User: The target is the MD-2-related lipid-recognition domain-containing protein from Drosophila.

Target sequence: MRLPFAILLLVTSALAADVSRFTNIECESLDPSRLTFQQCNLKMLGRGIVGLNIYATLINKPWDNAKVSISLWRKFNGYHPFLVNSTFDLCKLMAKPTQKMSFATIFMSYMLETSNLNHSCPYENEIIVRNMIFKEEYMKFAPLPHGHYKFQFMAATDNEWKAIINAHILHLSS

Starting nanobody, numbered sequentially along its chain: QVQLQESGGGLVQPGGSLRLSCAASGTFSGSLFLGWYRQAPGKERELVASIEDSGSTKYAESVEGRFTISRDNVKNTLYLQMNSLKPEDTAMYYCRDVPNMSWGQGTQVTVSS

Modelled complex:
Amino acid sequence: MRLPFAILLLVTSALAADVSRFTNIECESLDPSRLTFQQCNLKMLGRGIVGLNIYATLINKPWDNAKVSISLWRKFNGYHPFLVNSTFDLCKLMAKPTQKMSFATIFMSYMLETSNLNHSCPYENEIIVRNMIFKEEYMKFAPLPHGHYKFQFMAATDNEWKAIINAHILHLSS
Amino acid sequence: QVQLQESGGGLVQPGGSLRLSCAASGTFSGSLFLGWYRQAPGKERELVASIEDSGSTKYAESVEGRFTISRDNVKNTLYLQMNSLKPEDTAMYYCRDVPNMSWGQGTQVTVSS
Repeated sequence: MRLPFAILLLVTSALAADVSRFTNIECESLDPSRLTFQQCNLKMLGRGIVGLNIYATLINKPWDNAKVSISLWRKFNGYHPFLVNSTFDLCKLMAKPTQKMSFATIFMSYMLETSNLNHSCPYENEIIVRNMIFKEEYMKFAPLPHGHYKFQFMAATDNEWKAIINAHILHLSS
Repeated sequence: QVQLQESGGGLVQPGGSLRLSCAASGTFSGSLFLGWYRQAPGKERELVASIEDSGSTKYAESVEGRFTISRDNVKNTLYLQMNSLKPEDTAMYYCRDVPNMSWGQGTQVTVSS
């Protein structure tokens, strides 16, 4: 007895890994006297892989305190909050790294591997993220339906928000 | 979709007052930071006032003491109370969901001398 090709194709498609990639990046400084963006773009790395690149100049006072907000938004009819909203003290996180698995710690570990942020505060002169790719491990903690998403990152120092980064993602589930 | 719609602009004499409103189709609950911006003819858009989800406010030096930003989470509305208006305040005023980089269509404020 032959299984219908449609059923077999659906089973093989369900076993295929989900595919996600960055589709756009937007950066804004809320205080150009303290931070400017020299680079904020996506780069094609081949084979459908897209790398995120950021170069920010930190001006004047070093960041000896830093608060980060990470949130996920889904595009349906406009962007709406979806599953993830986390605010944390970056300096505390970097001074005493945890092994606790959460969305924030997993995301930060990937960012740190592709950036010059892999050290304790203070941060000064520049922040560089080079060819950061979207990792499928994010799917373990945020099972995403097919669609367009936006990761929103905000960074604050001295209790004032200084930077916004919106990273747009297309997620294809099958 | 979060859509932003400003209202309350108009023509006013120097020294007068106006109250701008910004209604959102969704809620502002997901936004950490809301703002009012303005753009005078031939000039760049500038931040006038902002309010965080904590209630903390910030004002441009040119309007501090005269303008008050506030929000009503029940009505899902952002406000700008503008007192002691000057001809220099003449501009198109925009509300913004700042982290989402979302803009309203704007409302005109004209202060005639």

Advisor: All structures and outcomes here come from a structural model, so they are likely but unverified predictions, not measurements.

User: What does L32I+E52D+N100L do to the nanobody?

Advisor: Predicted binding is much weaker than for the starting design, which remains the reference, meaning the best design so far. There, L32 in CDR1 rests against the target's M154 and W161, and E52 in CDR2 also touches W161. N100 in CDR3 lies against the target's W73 and hydrogen-bonds to K150 and Q152, which a leucine side chain cannot do. The variant has no reliable placement on the target, and the loss cannot be traced to any one replacement.

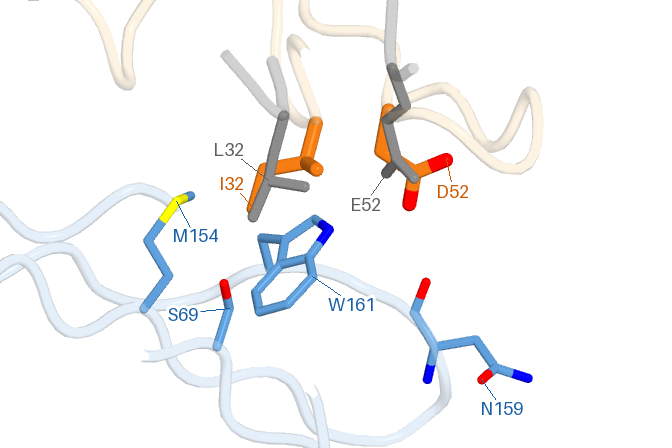
L32I and E52D near the target's M154, N159 and W161, with old side chains in gray, new ones in orange and target residues in blue. In every panel, a dashed line is a polar contact in that particular model; the text follows the consensus of the predictions, so the two can differ.

User: What about E52N alone?

Advisor: This variant is predicted to bind better and becomes the reference. Where E52 leaned on the target's W161, N52 hydrogen-bonds to the backbone of N159. A shorter, neutral amide plausibly suits this spot because it can donate a hydrogen bond and brings no negative charge toward the target's acidic E160.

Elsewhere, the binder's L32 gains a backbone hydrogen bond to W161, and V98 settles against the target's L30. The binder's P99 gives up its packing against Q152 and M154 and its backbone bond to N166.

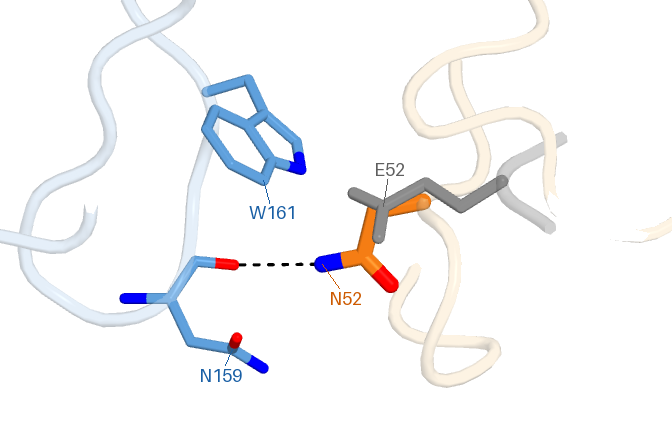
E52N beside the target's N159 and W161.

User: How does P99M fare?

Advisor: It is predicted to destabilize the complex greatly, so the reference stands. In CDR3, M99 keeps proline's backbone hydrogen bond to the target's Q152 and adds packing against Q152 and M154, while the binder's S56 gains a hydrogen bond to E160. However, the newly acquired L32–W161 backbone bond and V98–L30 contact both disappear. Proline's ring restricts the backbone, so it may hold the loop in a shape that matters more than extra local contact.

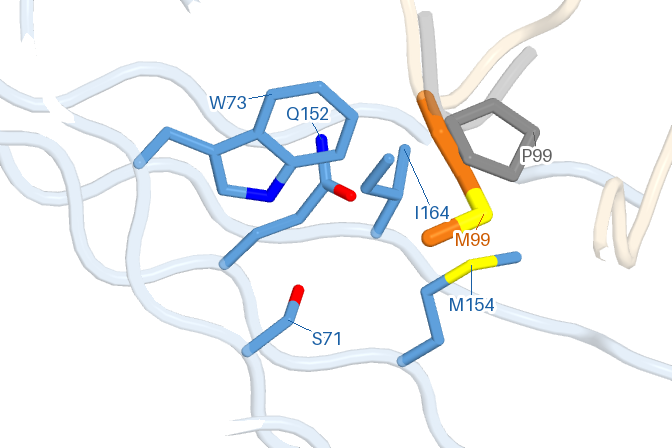
P99M among the target's W73, Q152, M154 and I164.

User: What happens with S54D+K58R?

Advisor: Predicted binding is stronger, and both CDR2 replacements carry forward. D54 hydrogen-bonds to the target's N159, as serine did. R58 keeps lysine's salt bridges to the target's D31 and E160 and now lies against D31 as well as E160, though it too sits near the like-charged K162. The binder's F33 also gains contact with W161, and S56 a hydrogen bond to N159. Arginine's broad charged group may fit the acidic pair better, but the gain belongs to the two replacements together.

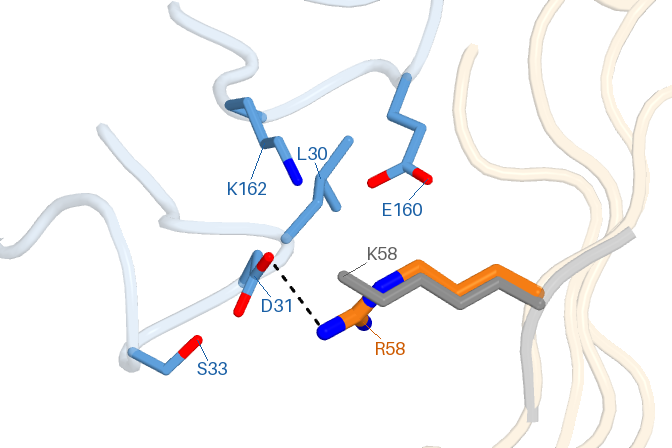
K58R with the target's L30, D31, E160 and K162.

User: And L32I+N52Y?

Advisor: The variant is predicted to bind far worse and is set aside. The model cannot place it with confidence, so its contacts are unknown. Isoleucine branches closer to the backbone than leucine, which could disturb the fit against the target's M154 and W161. Tyrosine may be too bulky to reproduce N52's bond to the target's N159 backbone. Either could be responsible.

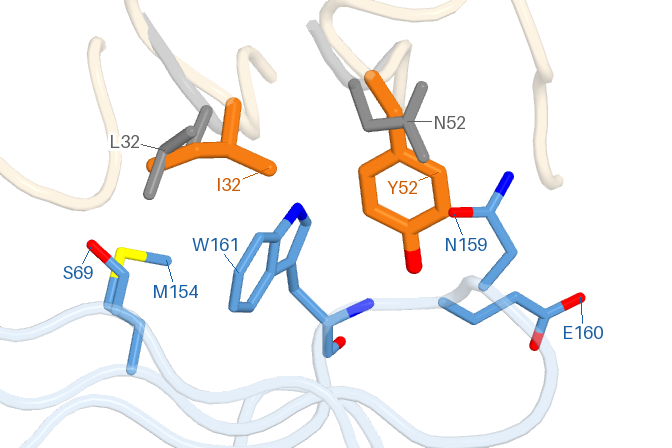
L32I and N52Y laid onto the reference pose, near the target's M154, N159 and W161.

User: What is the effect of F33R+D53E+S56K?

Advisor: Together they are predicted to destabilize the complex severely, and none is kept. In the reference, F33 in CDR1 covers the target's L30 and W161, D53 only grazes W161, and S56 hydrogen-bonds to N159. No dependable binding arrangement emerges for the variant. Putting a charged arginine against hydrophobic side chains is a plausible cost, although the other replacements may contribute.

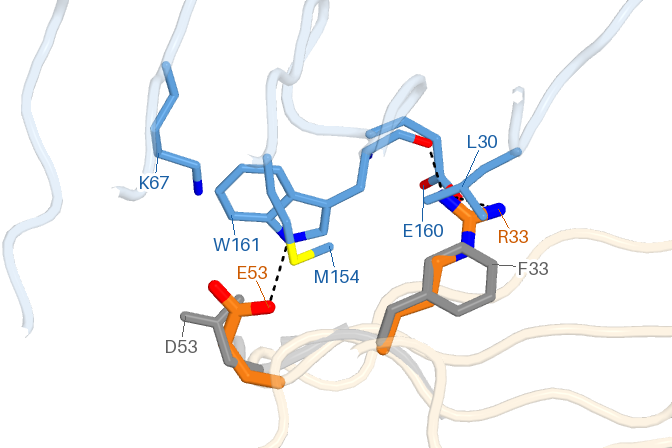
F33R and D53E near the target's L30, K67 and W161.

User: How about L32Y+M101L?

Advisor: Predicted binding is far weaker, leaving the reference unchanged. The binder's M101 in CDR3 only brushes the target's E28, K150, I164 and N166, whereas L32 is seated against M154 and W161. That makes crowding by the larger tyrosine a reasonable suspicion, but the variant's position on the target is uncertain and neither replacement is tested alone.

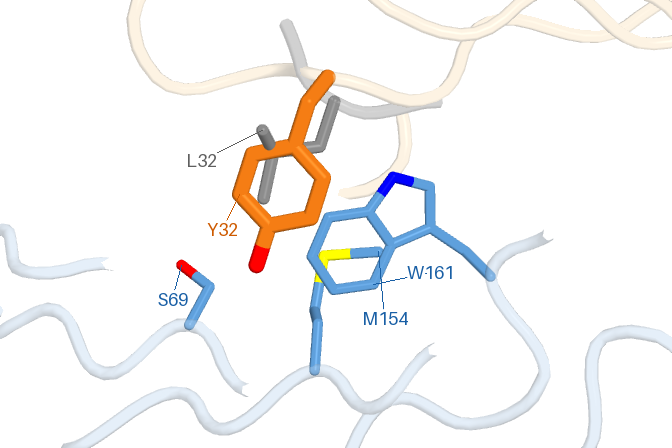
L32Y laid onto the reference pose, beside the target's S69, M154 and W161.

User: What does F33L+S56N do?

Advisor: This pair is predicted to stabilize the complex, giving a new reference. The smaller L33 stays against the target's W161 but lacks phenylalanine's contact with L30. N56 hydrogen-bonds to the backbone of the target's N159, in place of serine's bond to that residue. The binder's R58 loses its salt bridge to E160. The amide may anchor CDR2 more effectively, though the contacts, with these losses, do not clearly explain the improvement.

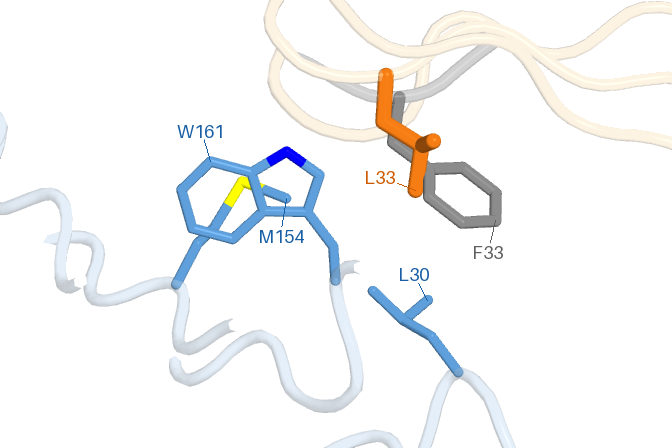
F33L with the target's L30, M154 and W161.

User: What about D53E+R96T?

Advisor: It is predicted to bind much worse, so the reference holds. D53 has no lasting contact with the target, while the longer E53 reaches a salt bridge with K67 and a hydrogen bond with W161. In CDR3, however, the short, neutral T96 makes no consistent contact where arginine paired with the target's E28. The binder's V98 also comes away from L30. These CDR3 losses seem to outweigh what E53 adds.

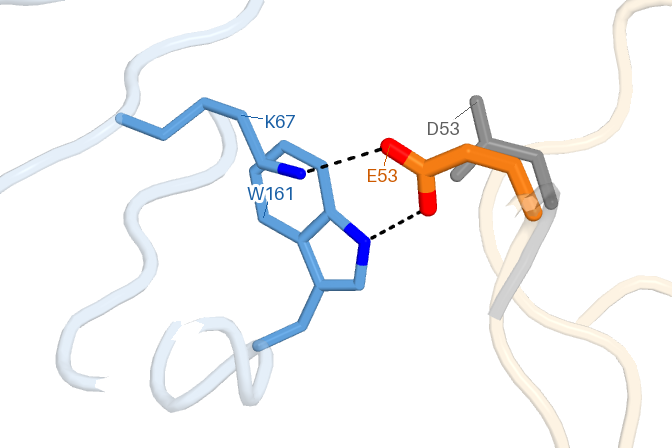
D53E beside the target's K67 and W161.

User: How does L33M+D53N+N100H compare?

Advisor: Predicted binding is stronger, and this variant takes over as the reference. M33 touches both L30 and W161 of the target, where leucine reached only W161, perhaps because its longer, flexible chain can span the gap. N53, like aspartate, has no persistent target contact. H100 rests against the target's W73 as asparagine did, now offering a ring to the tryptophan. The binder's N56 also nestles against N159. No single replacement can take the credit.

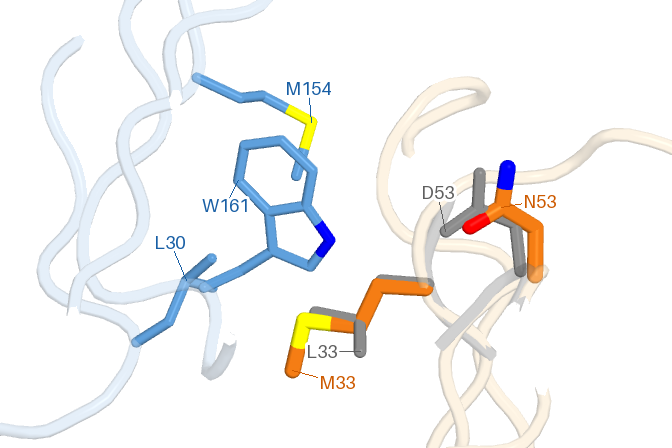
L33M and D53N near the target's L30, M154 and W161.

User: And R58L+R96F?

Advisor: The pair is predicted to destabilize the complex greatly and is dropped. In the reference, R58 forms a salt bridge with the target's D31, hydrogen-bonds to the L30 backbone and lies against D31 and E160, while R96 pairs with E28. Hydrophobic side chains can provide neither the charges nor those hydrogen bonds, which probably explains why the model finds no convincing way to dock the variant.

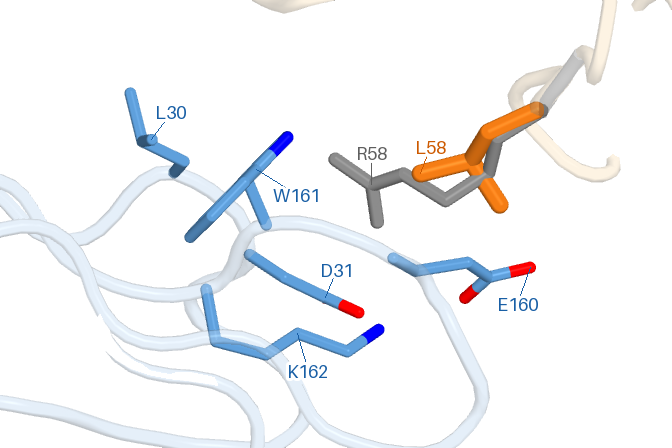
R58L laid onto the reference pose, near the target's L30, D31, E160 and K162.

User: What does R96L do by itself?

Advisor: Predicted binding is much weaker, and the reference keeps R96. Leucine cannot form the salt bridge to the target's E28, and this replacement alone is enough to leave the binding arrangement uncertain. Together with the variants carrying T96 or F96, it suggests that this charge pair anchors CDR3.

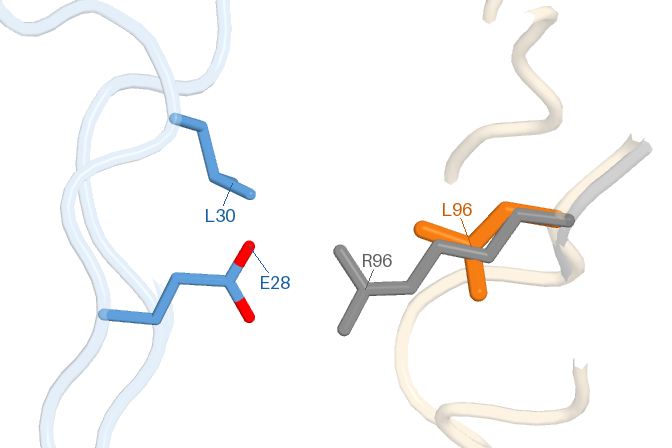
R96L laid onto the reference pose, beside the target's E28 and L30.

User: What happens with V98W?

Advisor: It is predicted to bind far worse, so valine stays. In CDR3, V98 makes a compact hydrophobic contact with the target's L30, and the tryptophan variant cannot be positioned reliably. Both side chains are hydrophobic, so size is the likelier problem: the large ring system may not fit between the two proteins.

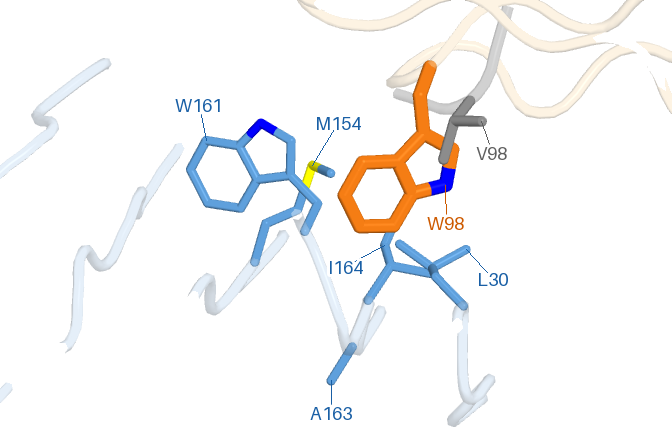
V98W laid onto the reference pose, among the target's L30, M154, W161 and I164.

User: How about L32M+D54Q?

Advisor: This variant is predicted to destabilize the complex substantially and is not carried forward. M32 preserves leucine's packing against the target's M154 and W161 and the backbone bond to W161, and it also reaches S69. Q54 still hydrogen-bonds to N159, and the binder's Q1 gains a backbone bond to the target's H80. Yet the binder's N56 loses both its hydrogen bond and its packing with N159. The longer side chains may nudge CDR2 out of place, but the contacts only partly account for so large a drop.

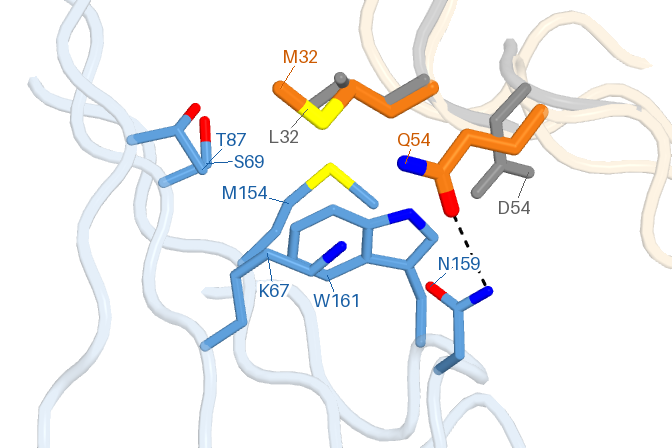
L32M and D54Q with the target's S69, M154, N159 and W161.

User: What is the effect of L32R+P99I?

Advisor: Predicted binding is far weaker, and the reference is retained. Arginine brings a charge to where L32 meets the target's hydrophobic M154 and W161. Isoleucine removes the backbone restraint of P99, which in the reference lies against the target's W73 and hydrogen-bonds through its backbone to Q152. Both could hurt, but there is no trustworthy model of the complex to tell them apart.

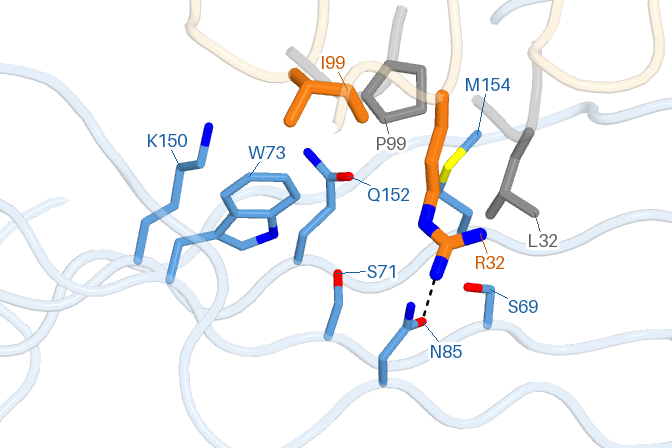
L32R and P99I laid onto the reference pose, near the target's S69, W73, Q152 and M154.

User: Which design is best overall?

Advisor: The current reference, which differs from the start by F33M+E52N+D53N+S54D+S56N+K58R+N100H. It is predicted to bind much better than the starting nanobody, and its interface is modelled with confidence.

Final sequence: QVQLQESGGGLVQPGGSLRLSCAASGTFSGSLMLGWYRQAPGKERELVASINNDGNTRYAESVEGRFTISRDNVKNTLYLQMNSLKPEDTAMYYCRDVPHMSWGQGTQVTVSS

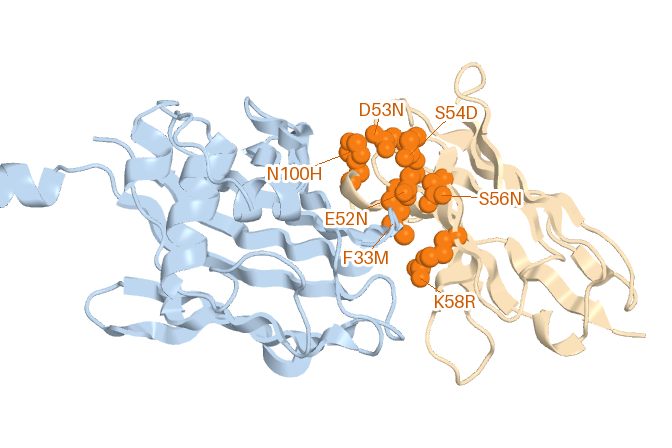
The whole final complex, with the target in pale blue, the binder in pale orange and side chains that differ from the start as orange spheres.

User: What does this target want from a binder?

Advisor: The predictions favor medium-sized hydrophobic side chains against the target's L30, M154 and W161, supplied by the binder's L32, M33 and V98. Every variant that replaces L32 is predicted to bind much worse, although each also changes another position.

Around the target's N159, they favor short polar side chains in CDR2: N52, D54 and N56, with the best direct evidence for N52. Facing the target's acidic residues, they favor arginines, R96 for E28 and R58 near D31 and E160. Beside the target's W73 and Q152, they favor keeping the binder's rigid P99, with H100 a suitable neighbor.

They argue against removing R96's charge, putting a bulky ring at 98 or replacing P99 and, less directly, against charges at 32 or 33. They also give no reason to chase new contacts at the expense of the existing ones across the three loops.